# Fitting a helical minibinder to a ubiquinol cytochrome c oxidoreductase

The site on this Shimia ubiquinol cytochrome c oxidoreductase posed a mixed chemical problem. Its strands and loops presented greasy side chains, which favor burial, beside backbone and charged groups that need polar partners once water is displaced.

The target sequence was: MINKNNALYYLTAGWLFATVATGLYYSANSATPTADVTAQTNANLHQISVVDMAPGDTAFSGFNGKPVVIWRRSLPQMATALVQWDSSLAYDDILESLQDGSLEADMDPKQFTYLEWLVISPVDMGGIGCVTLADAGDFGGFFDPCRGTHFDLWGRVKKGPSEHDLQVVPTRFDDNRQSVLIDLTDIQRFR

The starting two-helix binder was: MSRRERRRRLERELREYRRQRRDYRRILEEAKAAGRPTRSVLQAMAFIKMIIEGLEEALEEVDR

The predicted pose of the binder on its target:
Amino acid sequence: MINKNNALYYLTAGWLFATVATGLYYSANSATPTADVTAQTNANLHQISVVDMAPGDTAFSGFNGKPVVIWRRSLPQMATALVQWDSSLAYDDILESLQDGSLEADMDPKQFTYLEWLVISPVDMGGIGCVTLADAGDFGGFFDPCRGTHFDLWGRVKKGPSEHDLQVVPTRFDDNRQSVLIDLTDIQRFR
Amino acid sequence: MSRRERRRRLERELREYRRQRRDYRRILEEAKAAGRPTRSVLQAMAFIKMIIEGLEEALEEVDR
């Protein structure tokens, strides 16, 4: 029998699954180029340890002149991110299910990993190329102070003049979530 | 695009990011004066430095 709590989990799991599966699919597809392209792509593939990151932490990295933010979301940030993705969800219900472990138990572990972890370029290529401030702005995501653009916790434009979302970096986490492989091939270095 | 056109584009971008660096230094000082957190601004300034260094490298490659 489906009640209100079960309906919430079914809706959340279904929508999140589709989104996460799409991201994982693109990451897997980008990892099989030709030999010459493989050599260039290996210069853009980087493995980063995340073992020291606490919930809420942002790690700042850069490779080959391409800045990257790795963000381990806290439980409140994860709840905010889900509500930003699906505004029909109730923040308090999601936060409670994160706090008691039930949401994690009901989700595919890989899907939960992408809810917890965001890997993204902080450069606002939809604006004038300014570097955004992480954990800032009215939506708790990113803020471009040059033009006043606010991005949500997924890097999507929510307010302001920028024409494009921030670029999410294709990733693959290892099974024990001690490291992440990032692929910077399509990430812009300059505006 | 020709070598000369690419060079001019890179020089324009470098000027724009050097201006951005100055603007973010001002934003940092304003945050300090207001008692606001500075961590995100310092992080952005480190990224701007990285972009500038990448542009300088690209400009050297065009000249080679």
């Amino acid at each position: 029998m489906i009640n209100k709590n079960n309906a919430l989990y079914y809706l959340t799991a279904g929508w999140l699954f589709a989104t996460v599966a799409t991201g994982l699919y693109y990451s897997a597809n980008s990892a099989t180029p030709t030999a010459d392209v493989t050599a260039q792509t290996n210069a853009n593939l980087h493995q980063i340890s995340v073992v020291d990151m606490a919930p809420g932490d942002t790690a700042f990295s850069g490779f080959n002149g391409k800045p990257v933010v790795i963000w381990r979301r806290s439980l409140p940030q994860m709840a905010t991110a889900l509500v930003q993705w699906d505004s029909s969800l109730a923040y308090d219900d999601i936060l409670e299910s994160l706090q008691d472990g039930s949401l994690e138990a009901d989700m595919d572990p890989k899907q939960f990993t992408y809810l917890e972890w965001l890997v993204i370029s902080p450069v606002d290529m939809g604006g004038i190329g300014c570097v955004t401030l992480a954990d800032a702005g009215d939506f708790g995501g990113f803020f471009d102070p040059c033009r006043g653009t606010h991005f949500d916790l997924w890097g999507r434009v929510k307010k302001g003049p920028s024409e494009h979302d921030l670029q999410v970096v294709p990733t693959r986490f290892d099974d024990n979530r001690q490291s992440v492989l990032i692929d910077l091939t399509d990430i812009q270095r300059f505006r | 695009m020709s070598r000369r056109e690419r060079r001019r584009r890179l020089e324009r971008e470098l000027r724009e990011y050097r201006r951005q660096r100055r603007d973010y230094r001002r934003i940092l000082e304003e945050a300090k004066a207001a008692g606001r957190p500075t961590r995100s601004v310092l992080q952005a300034m480190a990224f701007i430095k990285m972009i500038i260094e990448g542009l300088e490298e690209a400009l050297e490659e065009v000249d080679r």

All structures and binding changes here were predicted, and none was measured.

## 1. Positions 16 and 46

Replacing E with F at position 16 and A with L at position 46 gave a predicted gain, and this became the working design. Binder E16 had lacked a steady contact, whereas F16 lay against target I128, G129 and C130. L46, like the alanine, found no lasting partner. Covering that loop with a ring plausibly helped, though neither replacement was tested alone.

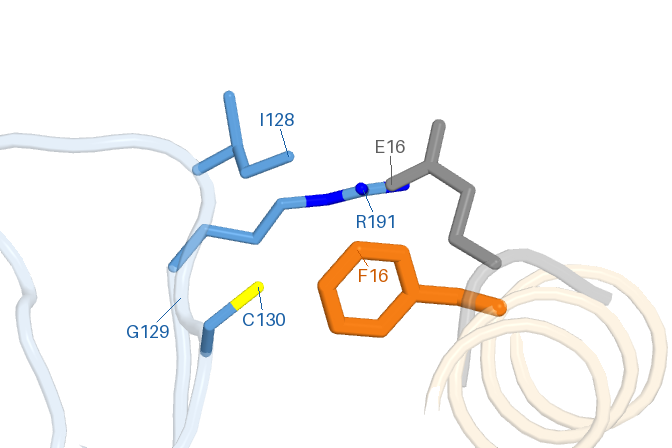
E to F at position 16 near target I128, G129 and C130, with the old side chain gray, the new orange and the target blue. Each close-up shows one of several predicted models, with close polar atoms joined by dashes; the text follows the consensus of the predictions, so the two can differ.

## 2. Positions 44 and 47

With A to K at position 44 and F to Y at position 47, the binder was far less likely to bind, by the model. No reliable pose emerged. Binder F47 had nestled among target F60, P67, V68, V69, P122 and V131, with A44 grazing the same patch. Either a charge or a hydroxyl could have been costly in such nonpolar surroundings.

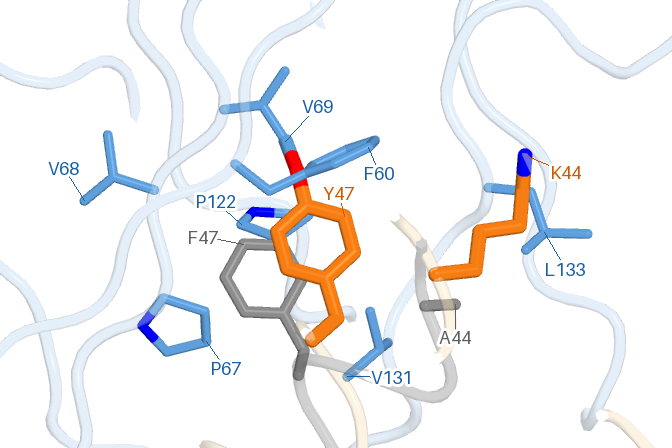
A to K at position 44 and F to Y at position 47, with target F60, P67, V131 and L133.

## 3. Positions 24 and 44

Y to R at position 24 with A to E at position 44 brought a large predicted loss. Binder Y24 had hydrogen-bonded to the backbone of target V131 and leaned on L133, P145 and C146. The model could not confidently place this doubly charged pair of side chains or the binder carrying them, leaving the blame unassigned.

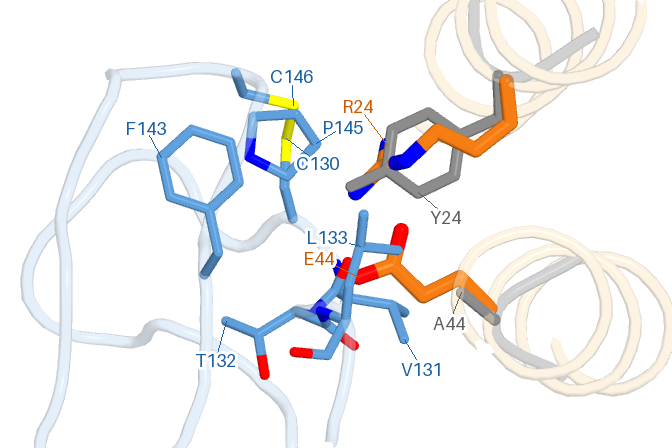
Y to R at position 24 and A to E at position 44, overlaid on the earlier pose near target V131, L133 and P145.

## 4. Position 44

A to D at position 44 alone ranked far lower, again without a dependable pose. The binder's alanine had only brushed target F60, V131, T132 and L133. That snug, largely nonpolar spot probably could not accommodate a larger charged group, which also fitted the lysine and glutamate results.

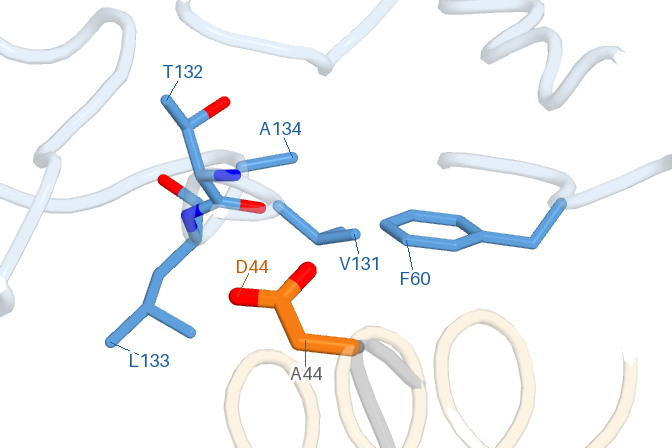
A to D at position 44, overlaid on the earlier pose near target F60, V131, T132 and L133.

## 5. Position 55

A large predicted gain followed L to Y at position 55, which joined the working design. The leucine had scarcely reached target R189. Tyrosine rested on F190 and hydrogen-bonded to the R191 backbone, apparently suiting the target's tail with both a ring and a polar group. Binder R9 and E13 also engaged R191.

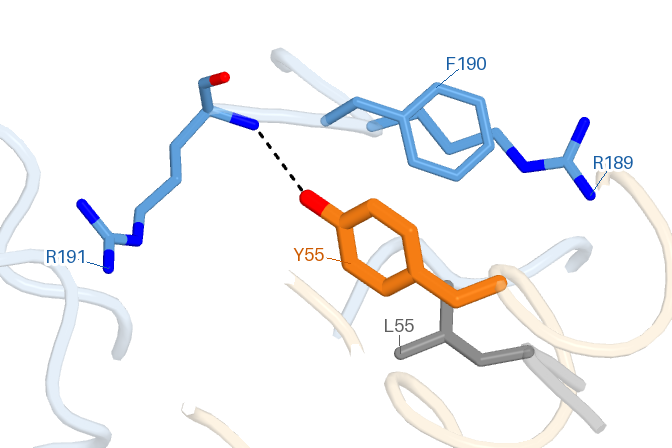
L to Y at position 55 beside target R189, F190 and R191.

## 6. Positions 24 and 46

Y to I at position 24 plus L to F at position 46 was expected to hurt badly. Binder I24 lost the hydrogen bond to target V131 and only skimmed L133 and P145, while position 46 touched target F60 either way. This pointed toward the missing tyrosine, although contacts with target R191 also disappeared.

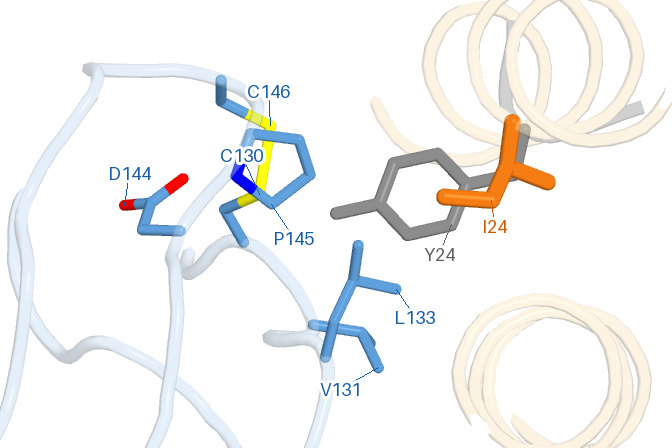
Y to I at position 24 near target V131, L133, P145 and C146.

## 7. Positions 9 and 54

The variant with R to E at position 9 and G to E at position 54 ranked much lower. Binder E9 gave up arginine's hydrogen bond to the target R191 backbone. E54 formed a salt bridge with target R189, which glycine had merely grazed, but binder F47 slipped off target F60 and V68. The new ion pair may have come at the expense of central packing.

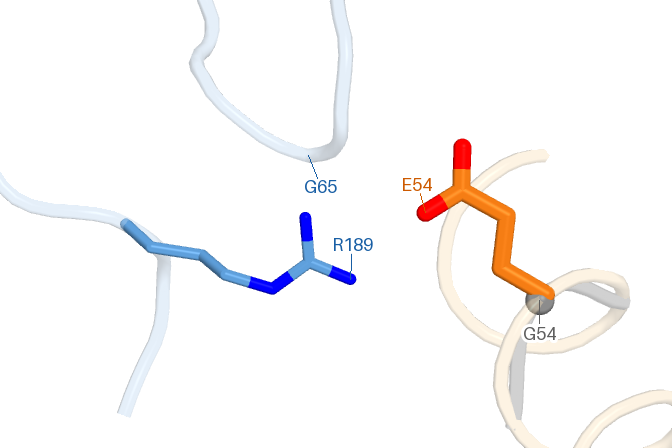
G to E at position 54 near target G65 and R189, with the old binder overlaid on the new pose.

## 8. Positions 16 and 40

Combining F to Y at position 16 with S to R at position 40 produced a steep predicted loss. No trustworthy pose remained. Binder F16 had covered target I128, G129 and R191, and S40 had sat against target L133. A bulky arginine might have crowded that leucine, but the added hydroxyl could not be cleared.

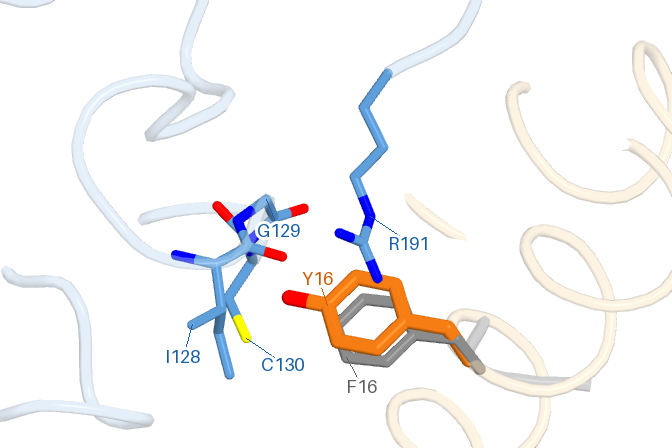
F to Y at position 16, overlaid on the earlier pose near target I128, G129, C130 and R191.

## 9. Positions 40 and 48

S to L at position 40 and I to Y at position 48 left the design less likely to bind, by the model. Binder L40 made weaker contact with target L133 than serine had. Y48 kept isoleucine's packing on target V131, added C130 and hydrogen-bonded to the V131 backbone. However, binder Q20 and Y24 lost their bonds to that backbone, suggesting that the newcomer displaced established partners.

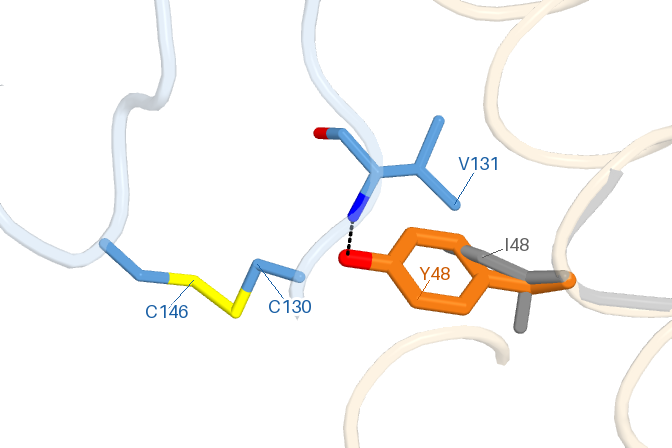
I to Y at position 48 beside target C130, V131 and C146.

## 10. Position 24

Y to F at position 24 ranked lower. The ring still touched target P145, and now C130 and L133, but could no longer hydrogen-bond to the V131 backbone. Since only a hydroxyl had been removed, that bond probably mattered.

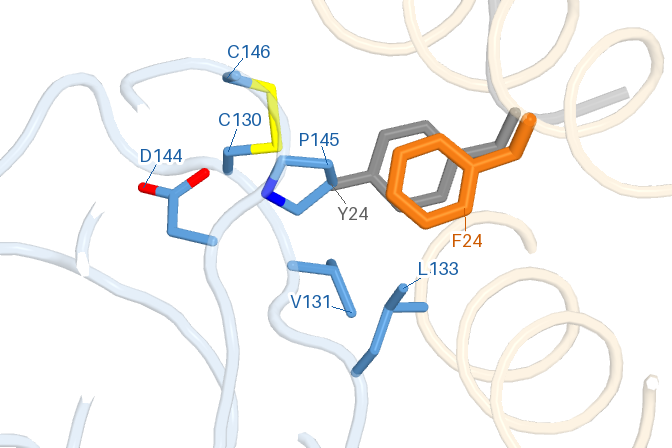
Y to F at position 24 near target C130, V131, L133 and P145.

## 11. Position 50

Changing M to L at position 50 was expected to hurt considerably. Methionine had stretched across target F60, G62, G65 and P67, whereas leucine just grazed G62. The shorter, branched side chain seemingly could not follow this surface, despite being similarly hydrophobic.

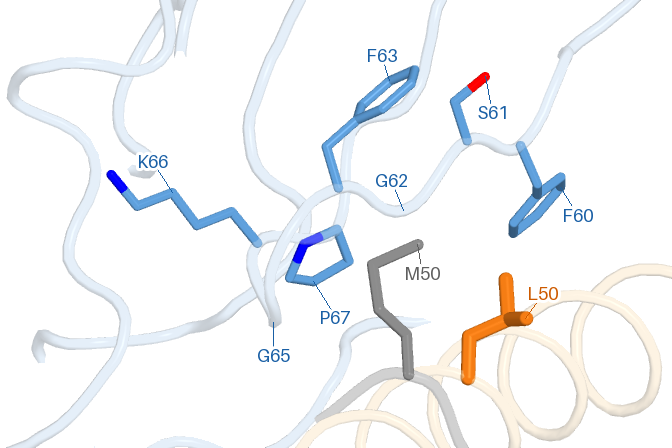
M to L at position 50 beside target F60, G62, G65 and P67.

## 12. Positions 48 and 57

A large predicted loss came with I to L at position 48 and E to L at position 57. Binder position 48 still contacted target V131, but L57 lost glutamate's salt bridge to target R189. That was the visible cost, though a subtler misfit at 48 remained possible.

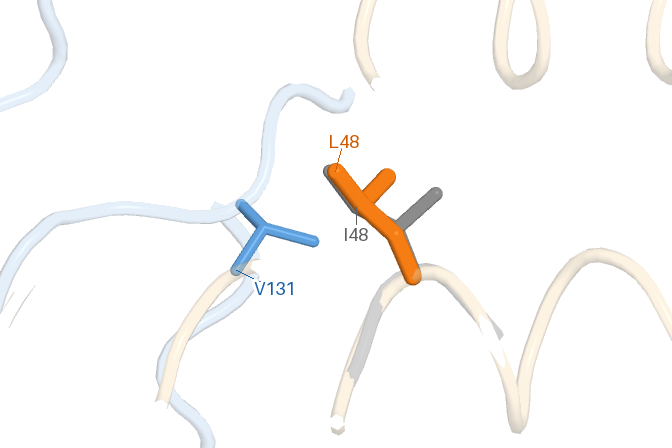
I to L at position 48 against target V131.

## 13. Positions 27 and 54

I to L at position 27 with G to S at position 54 ranked higher and became the working design. Binder position 27 kept its contact with target P145. Where glycine had hardly touched the tail, S54 hydrogen-bonded to the target F190 backbone and, through its own backbone, to R191. Binder Y17 and I51 also settled onto F190. Serine looked the likelier contributor, but was not tested alone.

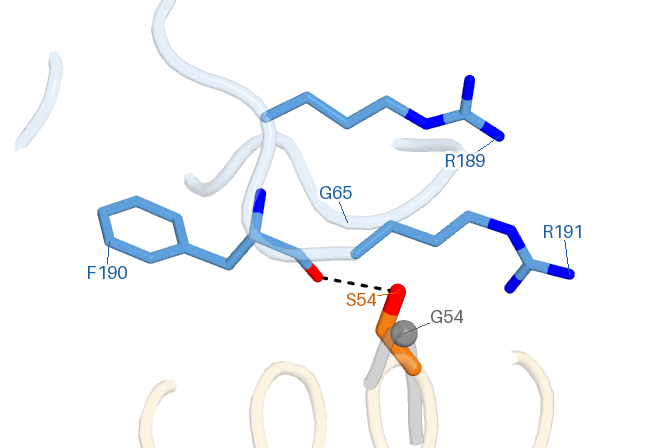
G to S at position 54 beside target R189, F190 and R191.

## 14. Positions 48 and 61

Shortening I to A at position 48 and E to D at position 61 gave a predicted loss. Binder D61 preserved the salt bridge to target R191, but A48 largely withdrew from target V131, and binder L27 left P145. Thinner hydrophobic packing was a reasonable explanation.

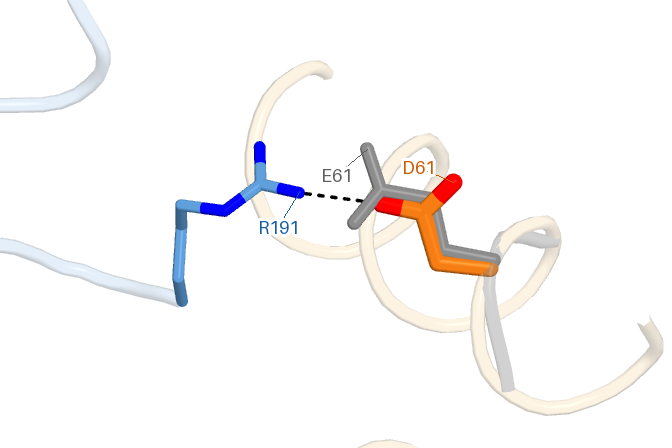
E to D at position 61 beside target R191.

## 15. Position 9

R to E at position 9 alone left the ranking essentially unchanged and was not kept. Its hydrogen bond to the target R191 backbone vanished, but binder R6 took over. This cast suspicion on E54 in variant 7, although the working design had since changed.

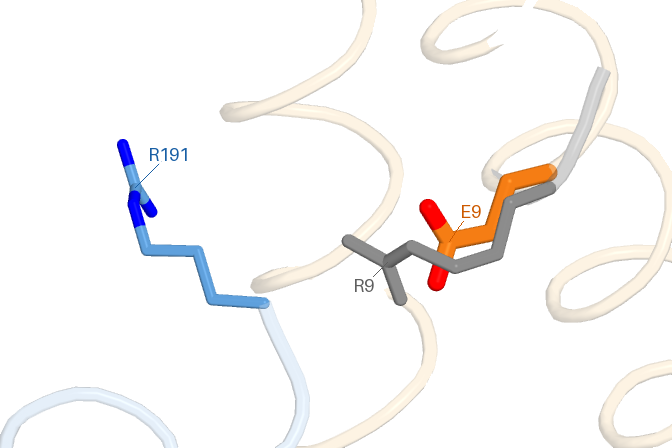
R to E at position 9 near target R191.

## 16. Position 51

With I to K at position 51, binding became much less likely, by the model. Isoleucine had bridged target P67 and F190, while lysine only brushed G65 and R191, and the pose shifted. A charge probably could not substitute in that nonpolar gap.

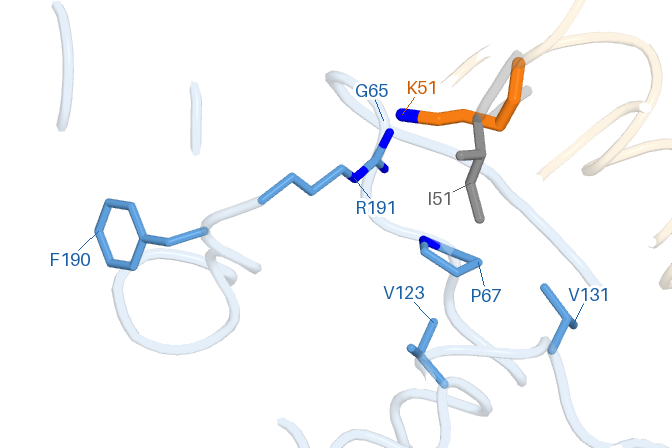
I to K at position 51 near target G65, P67, F190 and R191.

## The final design and what the predictions favor

Variant 13 was the best overall and ranked far above the start, with a confidently modelled interface. It carried F16, L27, L46, S54 and Y55.

Its sequence was: MSRRERRRRLERELRFYRRQRRDYRRLLEEAKAAGRPTRSVLQAMLFIKMIIESYEEALEEVDR

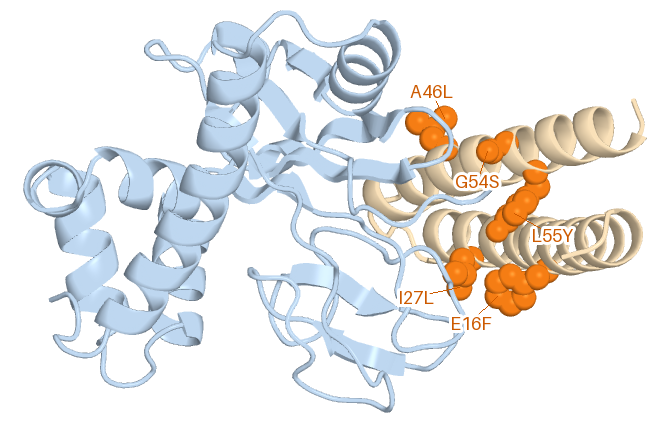
The final complex, with the target pale blue, the binder pale orange and the replaced side chains as orange spheres.

The predictions favored a nonpolar center: binder F47 and I48 against target V131, flexible M50 across F60 and P67, and I51 between P67 and F190, with a small alanine at binder position 44. Along the target's loops, they favored binder F16 over I128 and G129, and Y24 with its hydroxyl on the V131 backbone. At the target's tail, they favored binder Y55 and probably a small polar S54, with acidic residues nearby to meet the arginines.

They argued against charges at binder positions 44 and 51, leucine at 50, removing the hydroxyl at 24, and new polar contacts that came at the cost of existing ones.